Reading the interface of a minibinder for a bacterial cytidyltransferase-like protein

A histidine in one of the target's loops stands out at this site, because two helices of the starting binder meet on it, and it offers both hydrogen bonds and a ring to lean against. The target is a bacterial cytidyltransferase-like domain-containing protein, and the binder is an 88-residue minibinder. All structures and binding outcomes here are computed, and none has been measured in the lab.

Target sequence: MLPAIPSHVGRLAIIARWKPVHAGHAAVLGSLVERADEVLIGIGSSNRYNARNPFTSSESATMIQLVLRGHCNYRVIDVPDLDDGPRWRQMVKEMLGAIDLFVTANGYVRSLLIEDYPILHPVHLVPPELRVRVDGTMVRVAMARGDAWRSLVPAEVEHYLEEHGLVERLRSEFGAELLNAKDAGS

Starting binder: MGLKAFLDPDSGLSREERRALFRRYLERFAGLSDAEMAAEVRRAAREEGVLPGSAEHFIEILEVALPEYRAGNREAVDERYLFLFDFD

Backbone model:
Amino acid sequence: MLPAIPSHVGRLAIIARWKPVHAGHAAVLGSLVERADEVLIGIGSSNRYNARNPFTSSESATMIQLVLRGHCNYRVIDVPDLDDGPRWRQMVKEMLGAIDLFVTANGYVRSLLIEDYPILHPVHLVPPELRVRVDGTMVRVAMARGDAWRSLVPAEVEHYLEEHGLVERLRSEFGAELLNAKDAGS
Amino acid sequence: MGLKAFLDPDSGLSREERRALFRRYLERFAGLSDAEMAAEVRRAAREEGVLPGSAEHFIEILEVALPEYRAGNREAVDERYLFLFDFD
Repeated sequence: MLPAIPSHVGRLAIIARWKPVHAGHAAVLGSLVERADEVLIGIGSSNRYNARNPFTSSESATMIQLVLRGHCNYRVIDVPDLDDGPRWRQMVKEMLGAIDLFVTANGYVRSLLIEDYPILHPVHLVPPELRVRVDGTMVRVAMARGDAWRSLVPAEVEHYLEEHGLVERLRSEFGAELLNAKDAGS
Repeated sequence: MGLKAFLDPDSGLSREERRALFRRYLERFAGLSDAEMAAEVRRAAREEGVLPGSAEHFIEILEVALPEYRAGNREAVDERYLFLFDFD
């Protein structure tokens, strides 16, 4: 049985890469802003630009803002990689302060913060009938292949990506690497 | 149990191989209570050197997927829930 979702919390935080903000992310974000007084949204790996991070932190922040238009109870913060788990843990604790719930889909991040916060996977924040079966690797590979990636992201994110040529940029800069990844051949 | 390879994004497993492992976990744990499943995962994690938080992450996802599998709607449960491990 799924654990009970808190009906409301004061402050919660989620750290993800948002590269891009996909339809699954959008469902989570919509739930979070309805369930908290304040949502802290961390853009992980904010200092990386590579095949796993083919959008800048500024671009990810824009996608989040587009999805959350009409809401004002959130903040977007950059969360850089430090290549040092204990230092990263301490940095995150200072950035977030007191929070009631930490949300992550990342087992390593969970391991770093497991003694500091109550932790929940994002899937618990979306009612089963509203869940969208999308993951970030699927989206990036679909973009690289020129497959039907548009249905995997919200319409406002799709328009942003196309207006700024960001999928074409992804293919040009990272397409070969994305298509050679272990998951691309399925 | 192969947990280390399954949970490590850099292990070299293809998506199809990870899906096959996930299907075997669902089969293995279907007859166990959540408490029994969690105990077995934690034991295997200690034996394989999997970080405790990664083990808890896996347990949490199994608690989401197993109810559907136990209810007899078993076909493609592995496909339907595999995305949770790479959600971001």

That histidine is target H121. Each step mutates the binder and is compared with the reference, meaning the best design so far, initially the starting binder.

Step 1 is D10→R, and modeling suggests that the binder loses affinity. Binder D10 sits in a loop and forms a salt bridge with target R52. Arginine puts a positive charge beside another, which is the likely cause, and D10 stays.

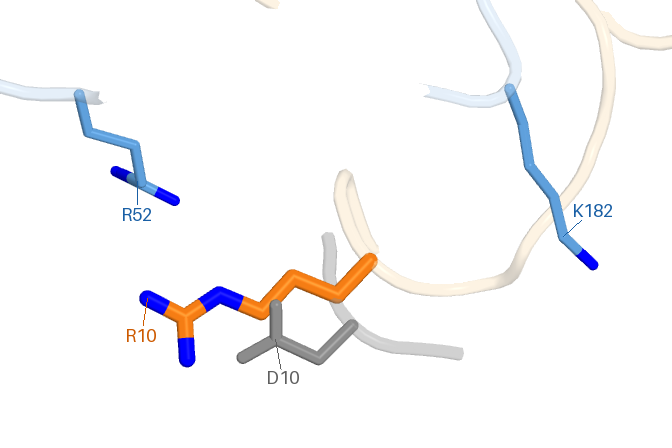
D10→R with target R52 and K182, showing the old side chain in gray, the new one in orange and the target residues in blue. These views use one predicted model apiece and draw its polar contacts as dashes; the discussion ignores those that don't recur across predictions.

Step 2, I61→F/E63→W, is predicted to bind far worse than the reference. In binder helix 4, I61 rests against target H121, while E63 only grazes target M1. The variant cannot be placed reliably on the target, so there are no new contacts to read. Crowding by the larger rings is plausible, but neither mutation can be blamed separately, and both are dropped.

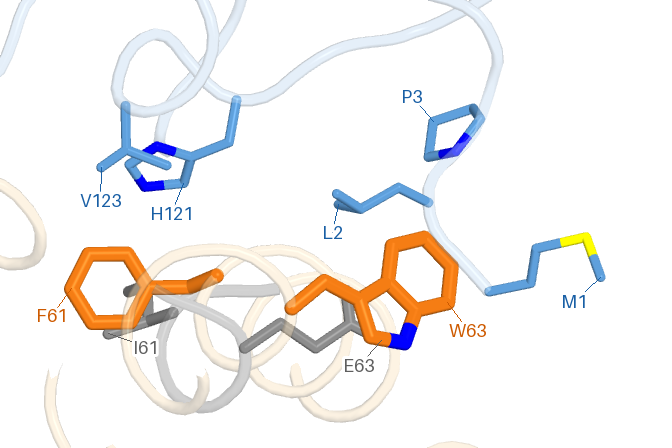
I61→F/E63→W with target M1, L2, P3, H121 and V123.

In step 3, F87→A/D88→Q is predicted to leave binding about as strong as before. In the binder's tail, F87 nestles among target H22, G24, H25, V28, A105 and P122, and D88 forms a salt bridge with target R17. Alanine gives up that pocket, and glutamine has just a backbone hydrogen bond to R17. The binder shifts, however, bringing its E60 and V64 into new contacts with target H124 and its Y81 to target R131, which may compensate. The reference is unchanged.

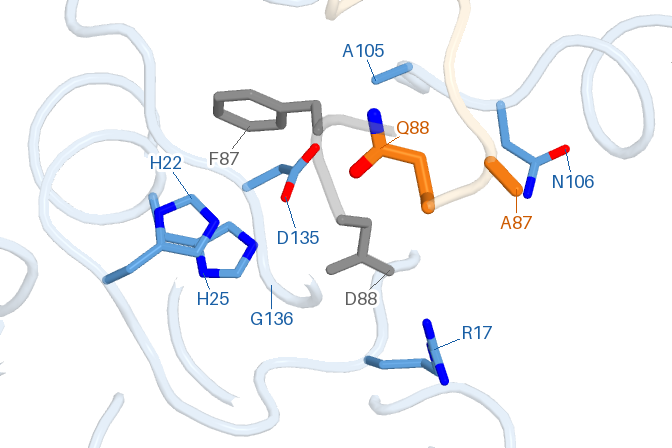
F87→A/D88→Q with target R17, H22, H25, A105, N106, D135 and G136.

Step 4 is F87→Y, and the modeled affinity falls. Tyrosine still touches target H22, A105 and P122, but loses G24, H25 and V28, along with the backbone hydrogen bonds to target H22 and G136. The pocket seems to accommodate the extra hydroxyl poorly, so phenylalanine remains.

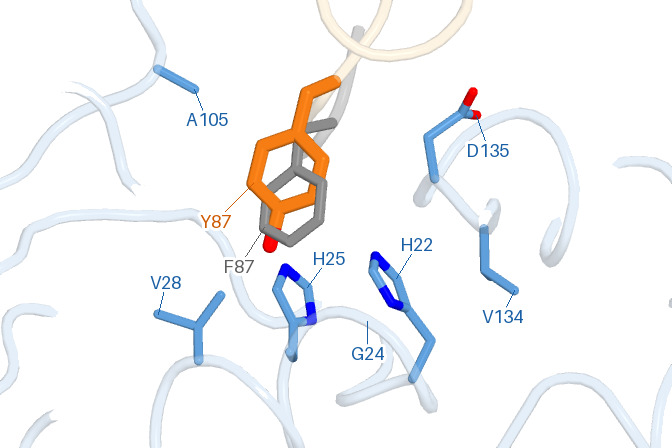
F87→Y with target H22, G24, H25, V28, A105, V134 and D135.

Step 5, G12→W, is expected to bind worse than the reference. This binder loop position only brushes target K182 with either residue, so its own contacts explain little. Nearby, binder P9 and R15 lose backbone hydrogen bonds to the target, perhaps because the loop relies on glycine's flexibility. Glycine is kept.

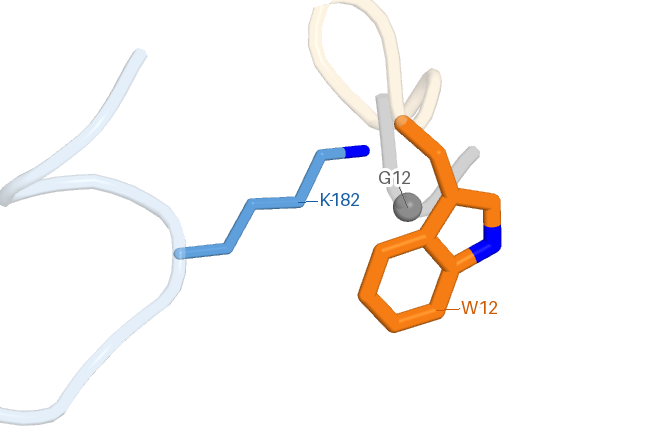
G12→W with target K182.

In step 6, F85→G is predicted to make the binder less potent. Position 85, in helix 5, hardly meets the target: phenylalanine skims target A105, and glycine skims A105 and H121. The ring may instead support the binder's own structure, and glycine also tends to loosen helices. The mutation is set aside.

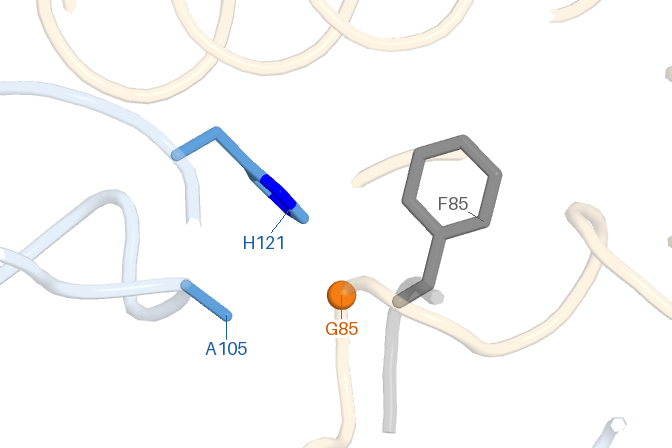
F85→G with target A105 and H121.

Step 7 is Y81→M/D88→H, and modeling points to a large loss of affinity. Binder Y81, in helix 5, has only a glancing contact with target R131, whereas D88 lies against target A16 and pairs with R17. No dependable bound arrangement emerges for the variant. Losing the acid could contribute, but the two mutations cannot be separated, and neither is kept.

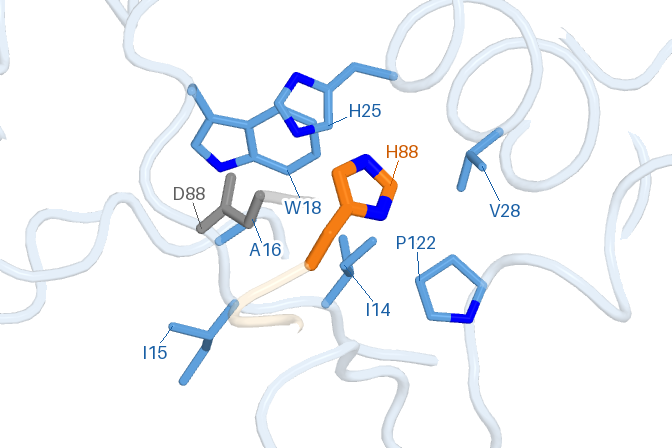
D88→H, with the variant overlaid on the earlier design's pose, beside target I14, I15, A16, W18, H25, V28 and P122.

Step 8, H57→F, is predicted to bind more weakly than the reference. Binder H57, in helix 4, hydrogen bonds to the backbone of target A105. Phenylalanine spreads over more of the target, from T104 through G107 to R110, I119 and H121, but cannot make that bond. This patch appears to value a polar partner over extra packing, and the reference stands.

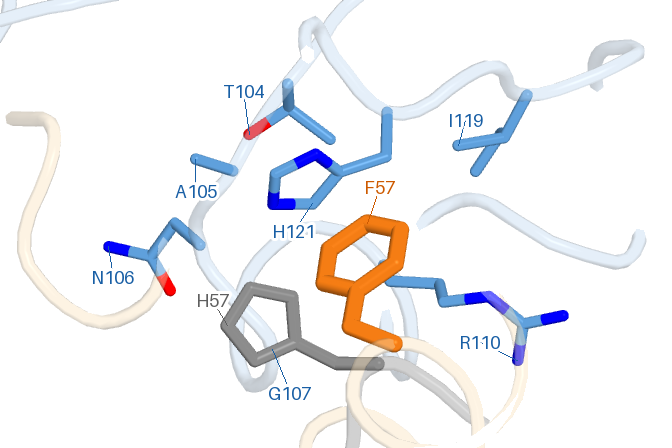
H57→F with target T104, A105, N106, G107, R110, I119 and H121.

In step 9, S54→Q is expected to weaken binding. Near the start of helix 4, the backbone of binder S54 hydrogen bonds to target S111. Glutamine loses this bond and leans on target G107, while binder L51 comes off target Y108. The longer side chain may nudge this end of the helix out of place, so serine stays.

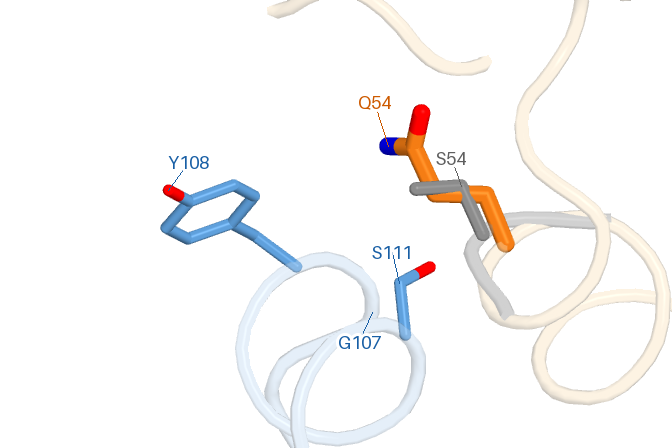
S54→Q with target G107, Y108 and S111.

Step 10 is F85→S, and the computed affinity drops. Serine, like phenylalanine, scarcely reaches target A105, yet elsewhere binder R15 loses its salt bridge to target D135. Together with the glycine result, this suggests that the large hydrophobic residue matters indirectly, by holding the binder in shape. F85 is retained.

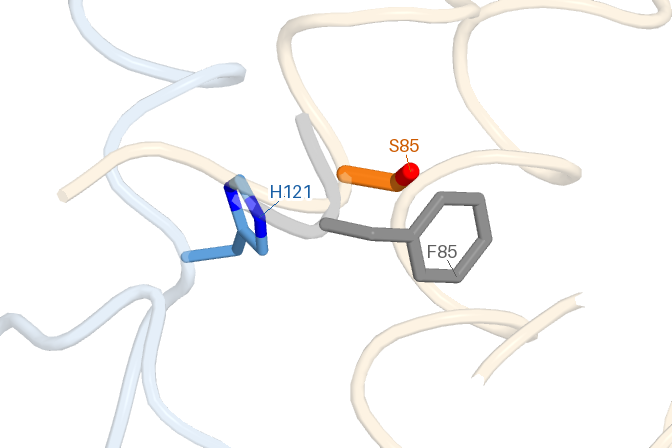
F85→S with target H121.

Step 11, L84→Y/D86→N, is predicted to bind better than the reference. In helix 5, tyrosine preserves leucine's backbone hydrogen bond to target H121 and its packing against H121 and V123, and also reaches target R131. In the tail, binder D86 sits close to the equally negative target D135, and neutral asparagine removes that repulsion while making only light contact. Either mutation or both could be responsible, and the pair goes into the new reference.

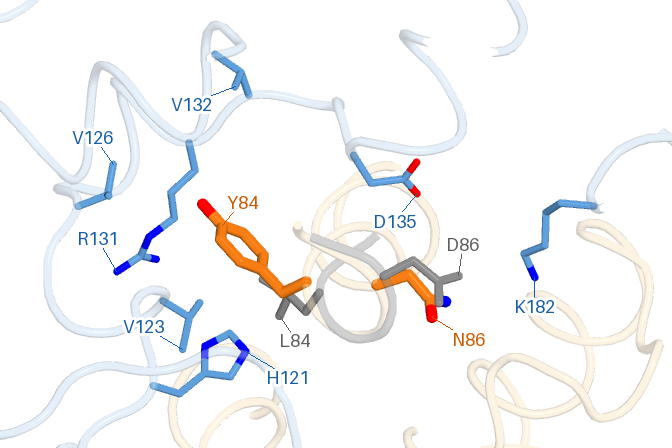
L84→Y/D86→N with target H121, V123, V126, R131, V132, D135 and K182.

In step 12, R80→L is predicted to render the binder far less potent. Binder R80, in helix 5, lies near target R133, so leucine removes a like-charge pairing. But it settles against target R131 and the whole binder shifts, with H57 losing a hydrogen bond to target R110, and E60 and V64 losing contacts with target H124. The disturbance to helix 4 may outweigh any electrostatic relief, and R80 stays.

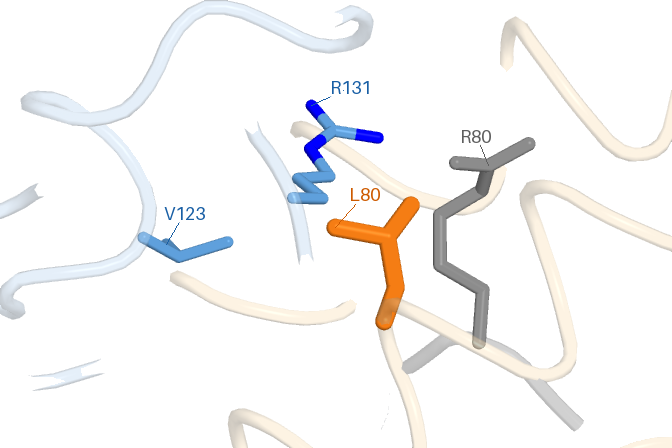
R80→L, with the old binder overlaid on the new pose, beside target V123 and R131.

Step 13 is D88→N, and modeling suggests a steep fall in affinity. Binder D88 has a salt bridge with target R17 and hydrogen bonds to the R17 backbone and target H25. Asparagine manages only a bond from its own backbone to R17, and binder F87 loses its backbone pairing with target G136. The two side chains are nearly the same size, so charge probably anchors the tail in this pose, and D88 is kept. The tolerated glutamine of step 3 comes with F87→A and a different pose.

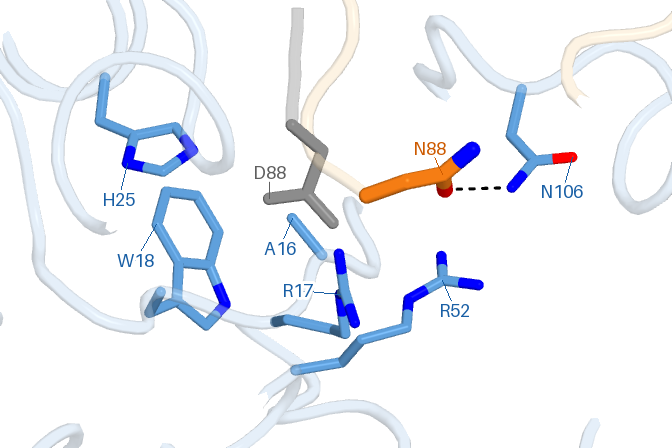
D88→N with target A16, R17, W18, H25, R52 and N106.

Step 14, F83→P, is expected to bind more tightly than the reference. From helix 5, proline still lies along target R133, V134 and D135, though it no longer reaches target M138, which binder R15 now touches. Binder L51 and S54 regain target S111, while H57 loses target T104 and N106. These trades do not clearly explain the gain, though proline may fix the backbone in a useful shape. P83 joins the reference.

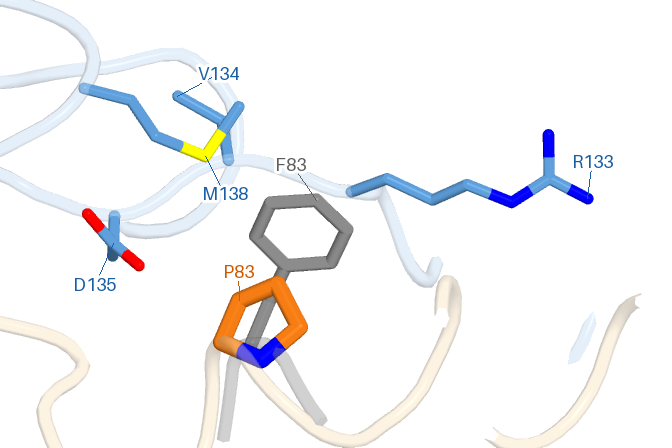
F83→P with target R133, V134, D135 and M138.

In step 15, S54→N is predicted to make the binder neither more nor less potent. Asparagine rests on target G107, as glutamine does, but preserves the backbone hydrogen bond to target S111. The shorter amide apparently fits without adding much, so the reference keeps serine.

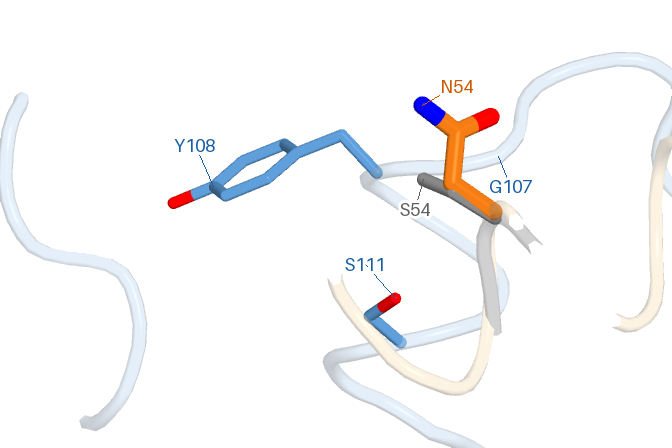
S54→N with target G107, Y108 and S111.

Step 16 is H57→N, and modeling suggests that the binder gains affinity. In the current reference, binder H57 merely rests against target A105 and G107. Asparagine hydrogen bonds to the A105 backbone and to target R110, and touches target H121. As with the phenylalanine result, hydrogen bonding seems to count for more here than bulk. Binder S54 loses its bond to target S111, so that bond looks dispensable. N57 is carried forward.

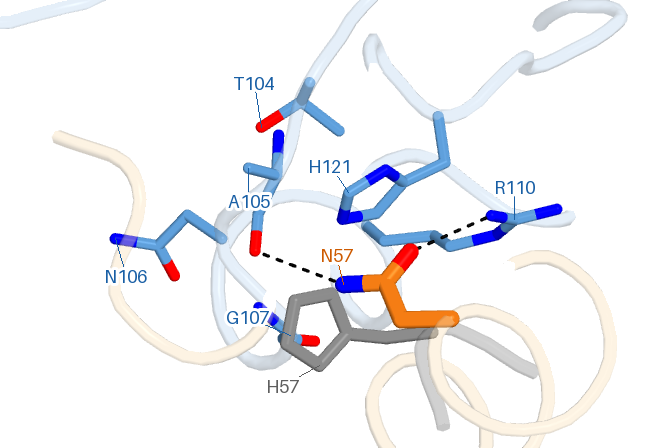
H57→N with target T104, A105, N106, G107, R110 and H121.

The best design overall carries H57→N/F83→P/L84→Y/D86→N. It is predicted to bind far better than the starting binder, with a confidently modeled interface.

Final binder: MGLKAFLDPDSGLSREERRALFRRYLERFAGLSDAEMAAEVRRAAREEGVLPGSAENFIEILEVALPEYRAGNREAVDERYLPYFNFD

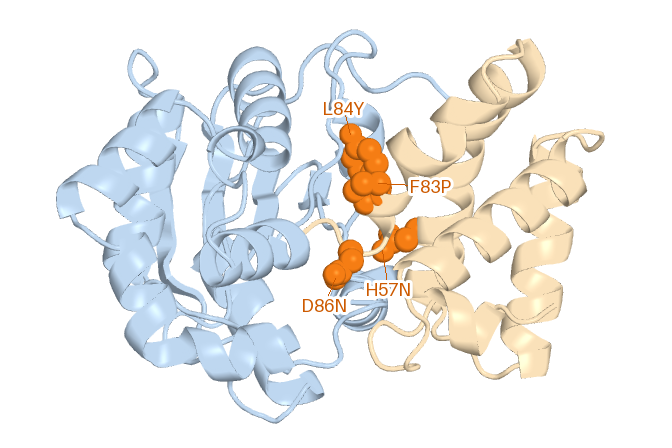
The whole final complex, with the target in pale blue, the binder in pale orange and the side chains that differ from the start as orange spheres.

The predictions favor a binder that grips the region around target H121 with helices 4 and 5 and anchors its tail near target R17. On helix 4, they favor a compact hydrogen-bonding residue at 57 and a short polar one at 54. Binder E60, never varied, links target R110, H121 and H124, with I61 and V64 packing alongside. On helix 5, they favor keeping R80 and F85, with proline at 83 and with tyrosine at 84 accompanied by neutral asparagine at 86 in the tail. They also favor phenylalanine at 87 for the pocket around target H25, and acids at 88 and 10 facing target R17 and R52, although a shifted pose is predicted to do about as well with F87→A/D88→Q.

They disfavor a positive charge at 10, tryptophan at 12, glutamine at 54, phenylalanine at 57, large aromatics at 61 and 63 together, leucine at 80, small residues at 85, tyrosine at 87, and neutralizing 88 while F87 remains.